Design review of a minibinder against a Bacteroidota response regulator

A phenylalanine, set where a loop runs into a helix, marked the site on this target, a response regulator from Bacteroidota. Close by lay another helix that mixed leucine and methionine with acidic side chains.

Target sequence: MTIFLTDDDSDDCMLFSEALRESHSDVSLNVTTDGVKLMEMLHEMPPSPPMVLFLDLNMPRKNGFECLDEIRKSPNLKDIPIIIFSTSSNTDIIDRTYSQGANYFISKPNSFVLLKKAIEHILSFDSTQLNKKPLREKYVINVA

Starting binder, 84 residues: HNLKGLSRPELLEVIRKELISQYYKVKIAIQKLQQEAMVGIERMGISEEDFYKTKQGKDIAAKIRVLEIRKAELFGDLAFVASQ

The starting binder used mainly its first helix. Its Y24 lay against target F112 and the preceding loop, while its R16 and K27, along with K71 from the third helix, paired with the target's acids. All structures and binding effects described here were computed, and however reasonable they look, none was measured.

Variant 1. Changing Y to L at position 23, in the first helix, gave higher predicted affinity. The tyrosine had lain against target D11, M14 and L15 and hydrogen-bonded to D11. Leucine touched only L15, while binder Q31 gained a hydrogen bond to target D12, so the smaller side chain may have let the helix settle better. The mutation was carried forward.

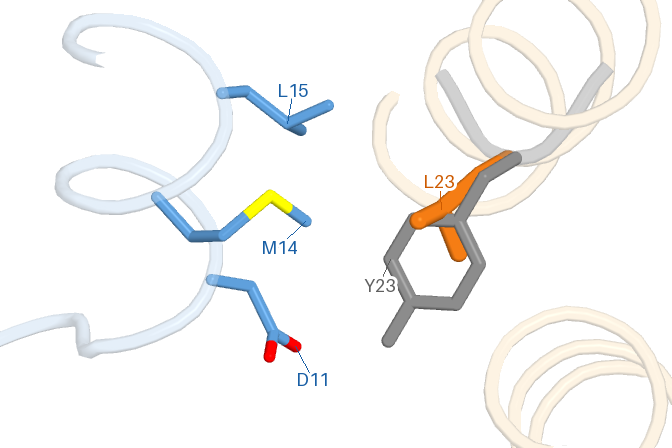
Y to L at position 23, with the old side chain gray, the new one orange, and target D11, M14 and L15 blue. The close-ups each come from a single predicted structure, whose polar contacts are dashed; the text goes by what most predictions agree on, which may be fewer bonds.

Variant 2. Y to A at position 24 was predicted to be very harmful. The ring had nestled among target L15, L115 and the stretch from P109 to F112, hydrogen-bonding to the P109 backbone. With alanine the binder could not be placed reliably, suggesting that it had lost an anchor.

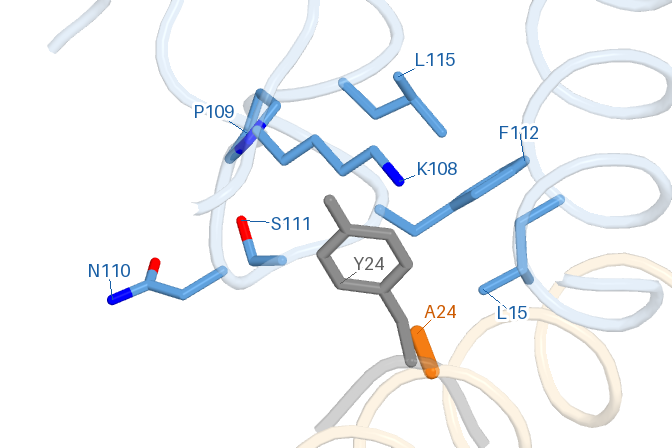
Y to A at position 24, beside target L15, P109, F112 and L115.

Variant 3. With R to N at position 16, earlier in the same helix, predicted affinity was lower. Arginine had formed salt bridges with target E18 and E22, despite the target's positive R21 nearby. No dependable binding arrangement emerged for asparagine, which may have been too short to reach the acids.

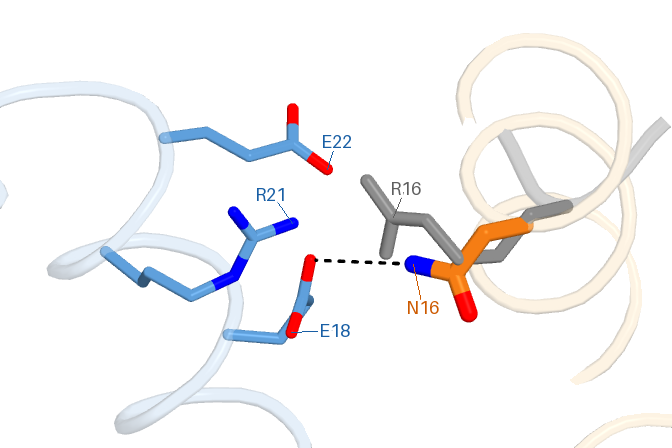
R to N at position 16, near target E18, R21 and E22.

Variant 4. I to S at position 28 left predicted affinity about unchanged. Isoleucine had rested on target N110, whereas serine found no lasting partner. The binder shifted, its Y24 losing the bond to target P109 and its I20 reaching target L15, so losses and gains may have balanced. Isoleucine stayed.

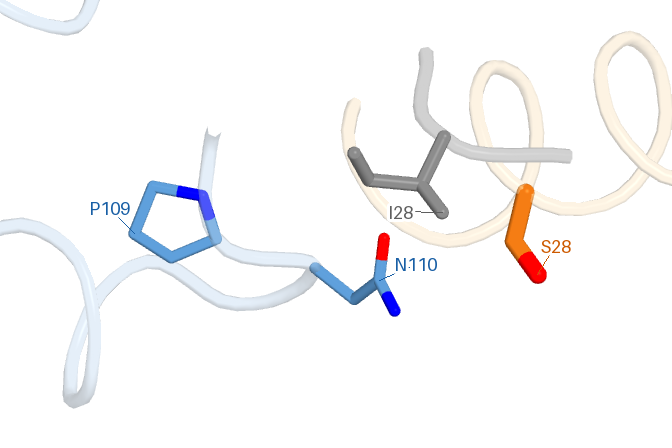
I to S at position 28, beside target P109 and N110.

Variant 5. Predicted affinity was far lower after Y to Q at position 24. The contacts around target P109 and F112 gave way to a complex too uncertain to interpret. Glutamine can donate hydrogen bonds, but it probably could not replace the ring's broad, flat surface.

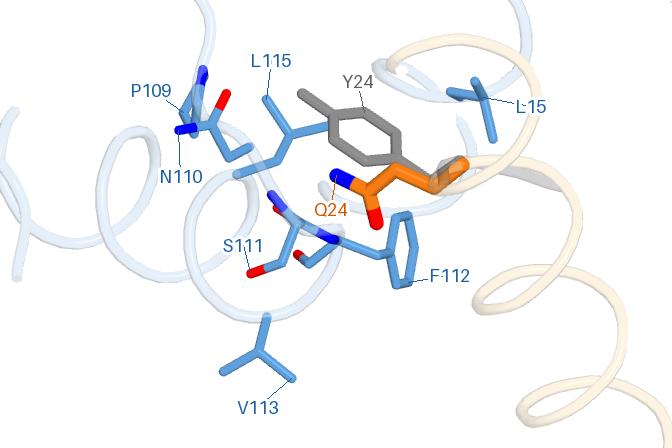
Y to Q at position 24, overlaid on the earlier design's pose, with target L15, P109 and F112.

Variant 6. K to T at position 25, in the first helix, was predicted to be helpful. Lysine had made no consistent contact, and threonine only grazed target N110, while binder R16 lost its salt bridge to target E22. These contacts did not explain the gain. The mutation joined L23 in the best design so far.

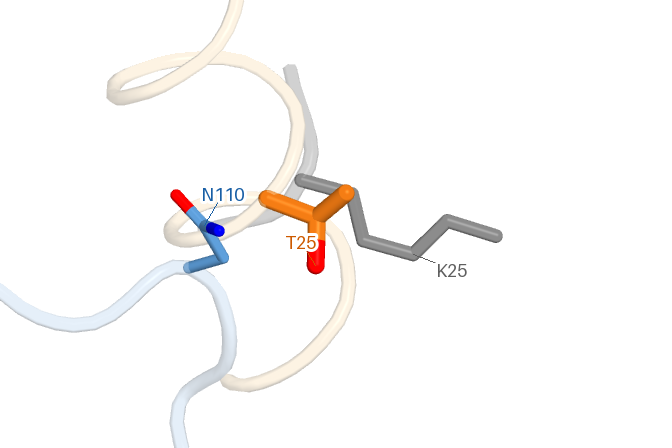
K to T at position 25, near target N110.

Variant 7. In the third helix, F to Q at position 75 was predicted to be harmless. Packing against target D11 and M14 was exchanged for a hydrogen bond to D11, suggesting that either kind of contact could serve here. The mutation was not kept.

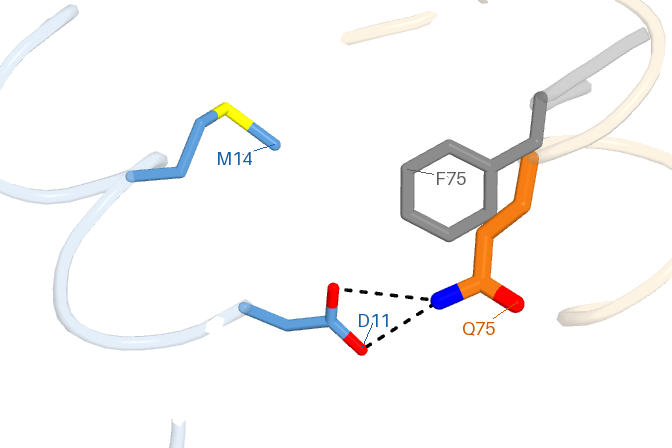
F to Q at position 75, beside target D11 and M14.

Variant 8. S to M at position 21, in the first helix, lowered predicted affinity. Serine had only brushed target F112, and methionine leaned on it more fully. Farther along, however, binder Q31 left target T87 and binder K32 lost its hydrogen bond to target N110. The added bulk may have disturbed the helix's seating.

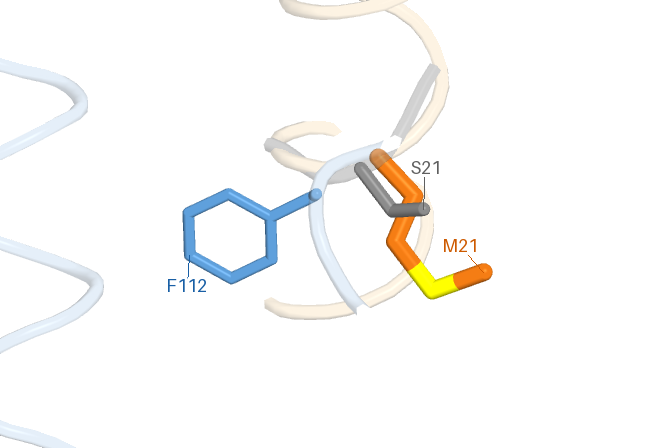
S to M at position 21, next to target F112.

Variant 9. Y to D at position 24 made predicted affinity much lower. Aspartate touched target S111 and bonded to the F112 backbone, but gave up L15, P109 and L115. The binder moved, and its L23 also left target L15. A short, charged side chain seemed poorly suited to this largely nonpolar pocket.

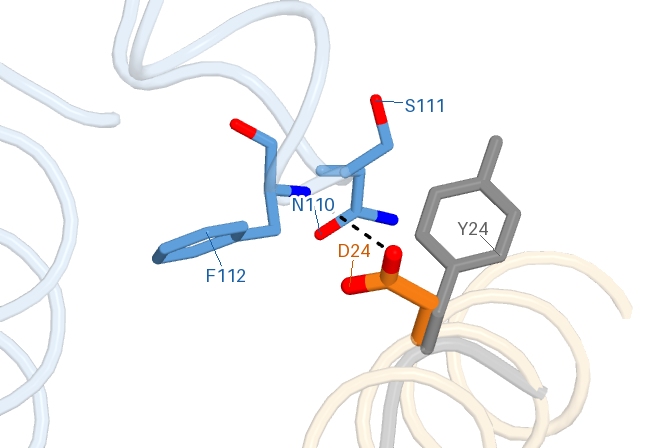
Y to D at position 24, with the old binder overlaid on the new pose near target N110, S111 and F112.

Variant 10. I to V at position 28 made little difference to predicted affinity. In the best design so far, isoleucine merely skimmed target K108, P109 and N110. Valine settled against N110, while binder K32 lost its bond to that residue and binder R16 regained target E22. Valine was not adopted.

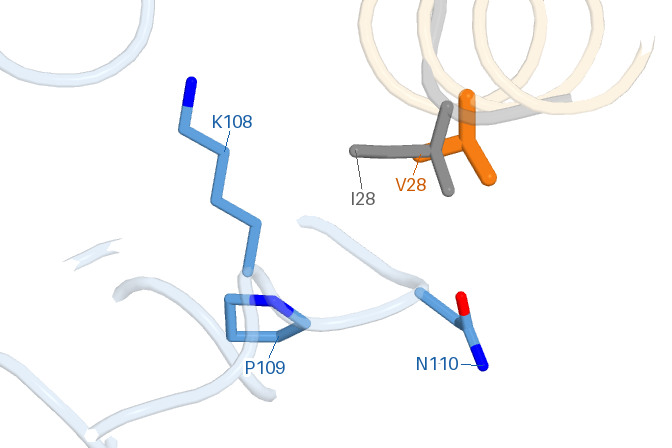
I to V at position 28, facing target K108, P109 and N110.

Variant 11. I to M at position 28 was predicted to be harmless and was also set aside. Methionine likewise traded light contact with the loop for packing on target N110, with binder K32 again losing its bond there. This position appeared tolerant of both size and shape.

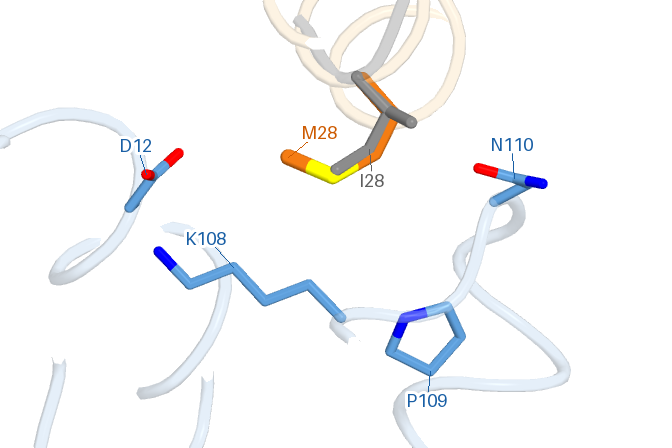
I to M at position 28, with target D12, K108, P109 and N110.

Variant 12. For Y to F at position 24, predicted affinity was lower. The ring still met target L15, S111 and F112, but lost P109 and L115 and had no hydroxyl for the backbone bond. The penalty was smaller than with the nonaromatic replacements, implying that ring and hydroxyl both contributed.

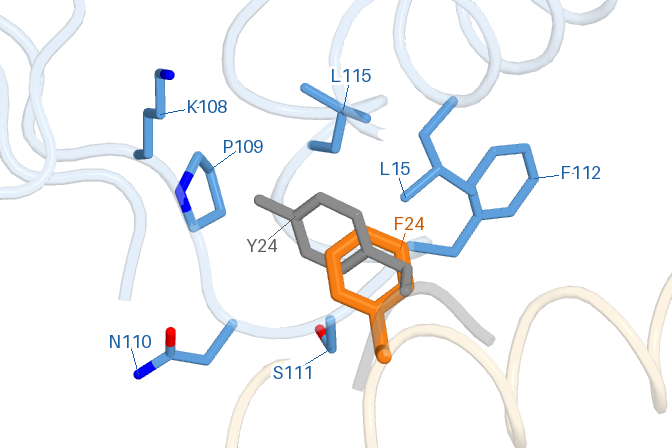
Y to F at position 24, among target L15, P109, F112 and L115.

Variant 13. Predicted affinity held about level with R to H at position 16. A hydrogen bond to target E18 replaced the salt bridge, and the unfavorable charge pairing with target R21 disappeared. Given the asparagine result, reaching E18 may have mattered more than carrying a charge. Arginine was retained.

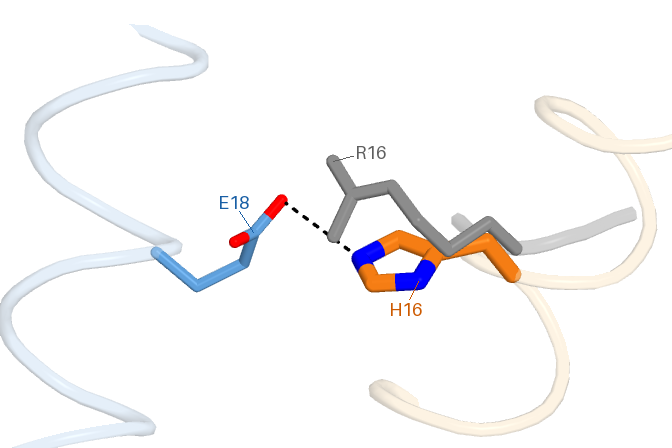
R to H at position 16, beside target E18.

Variant 14. Q to K at position 31, in the first helix, was predicted to be harmful. Glutamine had hydrogen-bonded to target D12 and touched T87. Lysine formed salt bridges with target D9 and D12 but came close to the target's K108, whose repulsion may have outweighed them.

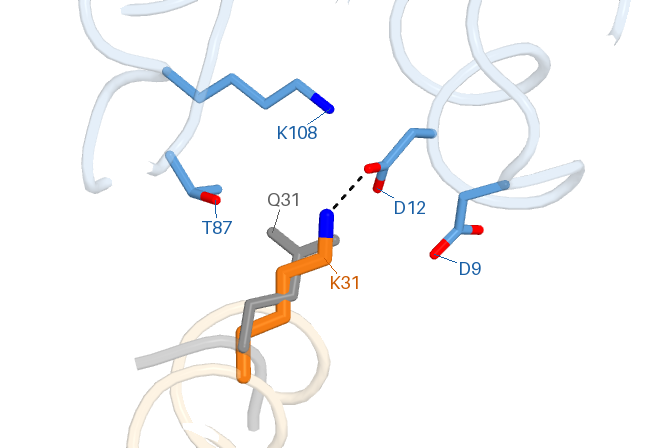
Q to K at position 31, among target D9, D12, T87 and K108.

Variant 15. I to L at position 20, also in the first helix, resulted in lower predicted affinity. Both isomers lay against target E18 and F112, so the contacts offered no explanation, although branching could have affected the fit.

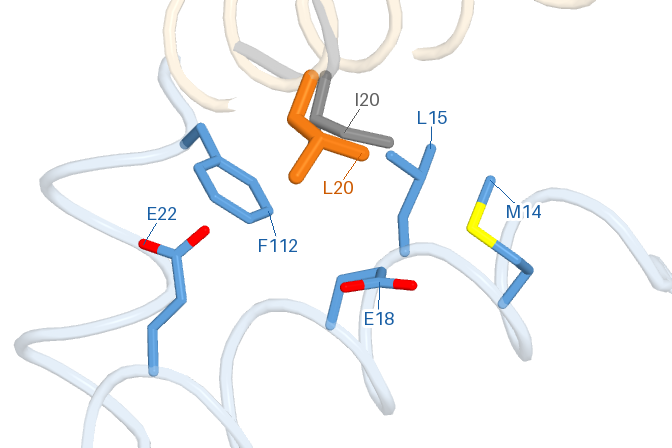
I to L at position 20, near target L15, E18 and F112.

Variant 16. After K to V at position 27, predicted affinity was far higher. Lysine had formed a salt bridge with target D9 and lain across D11 and L15. Valine sat against target D11, D12 and L15, while binder Q31 gained a bond to target D9 and binder I20 and I28 met target L15 and K108, respectively. A compact side chain perhaps allowed a closer fit and avoided the cost of partly burying a charge. The mutation was kept.

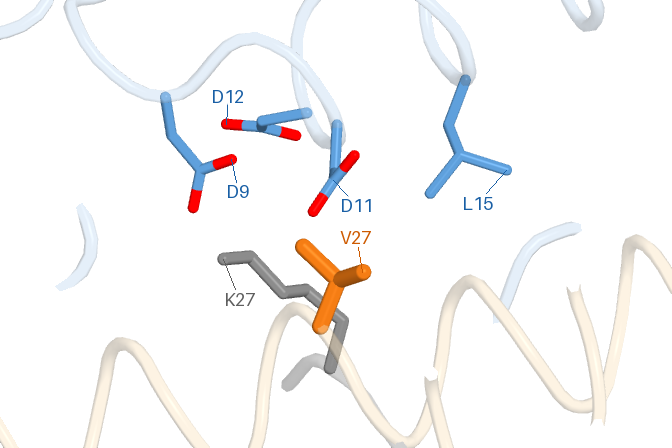
K to V at position 27, with target D9, D11, D12 and L15.

Variant 17. K to N at position 32 was predicted to be harmless. Asparagine preserved lysine's hydrogen bond to target N110 but lost the contact with T87, which therefore seemed dispensable. Lysine remained in place.

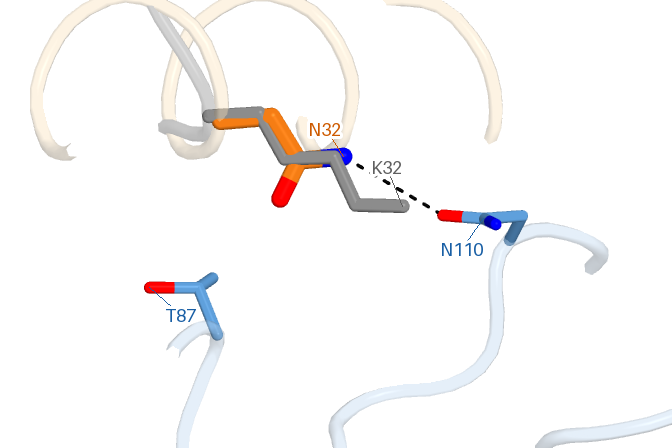
K to N at position 32, beside target T87 and N110.

Variant 18. Q to Y at position 31 was predicted to be strongly harmful. Glutamine had by now been hydrogen-bonding to target D9, D12 and K108. Tyrosine instead bonded to target D56 and pressed against T87 and K108, while binder V27 lost target D12 and binder M38 lost target N58. The ring was probably too bulky for this polar cluster.

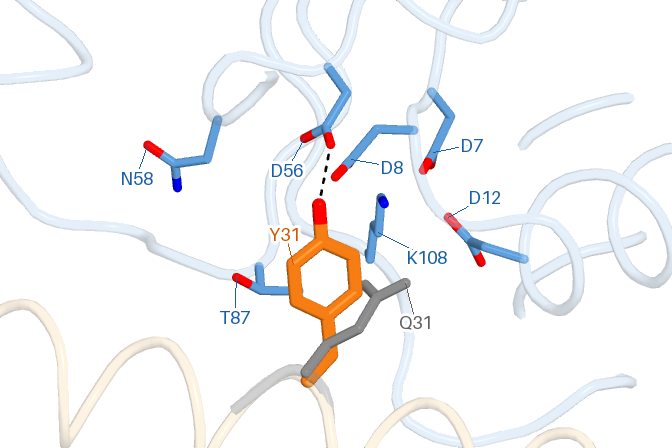
Q to Y at position 31, among target D9, D12, D56, T87 and K108.

The best design overall was variant 16, which combined Y to L at position 23, K to T at position 25 and K to V at position 27. Its interface was modelled with confidence, and its predicted affinity was far higher than that of the starting binder.

Final binder: HNLKGLSRPELLEVIRKELISQLYTVVIAIQKLQQEAMVGIERMGISEEDFYKTKQGKDIAAKIRVLEIRKAELFGDLAFVASQ

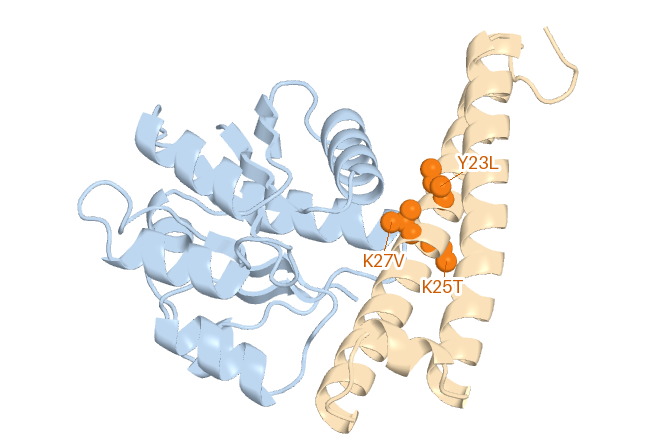
The final complex, with the target pale blue, the binder pale orange and the side chains changed from the start as orange spheres.

The predictions favored a binder helix anchored by Y24, with its ring against target L15 and F112 and its hydroxyl bonded to the P109 backbone. Around it they preferred aliphatic I20, L23 and V27, all meeting target L15, and threonine over lysine at position 25. They also favored neutral Q31 among target D9, D12 and K108, and a polar side chain at position 16 able to reach target E18. Binder positions 28, 32 and 75 tolerated the replacements tried, while binder Q35, M38 and K71 made contacts that went untested. The predictions argued against replacing Y24, and against asparagine at 16, leucine at 20, methionine at 21 and tyrosine at 31. Despite the acidic surface opposite, they also disfavored lysine at 27 and 31.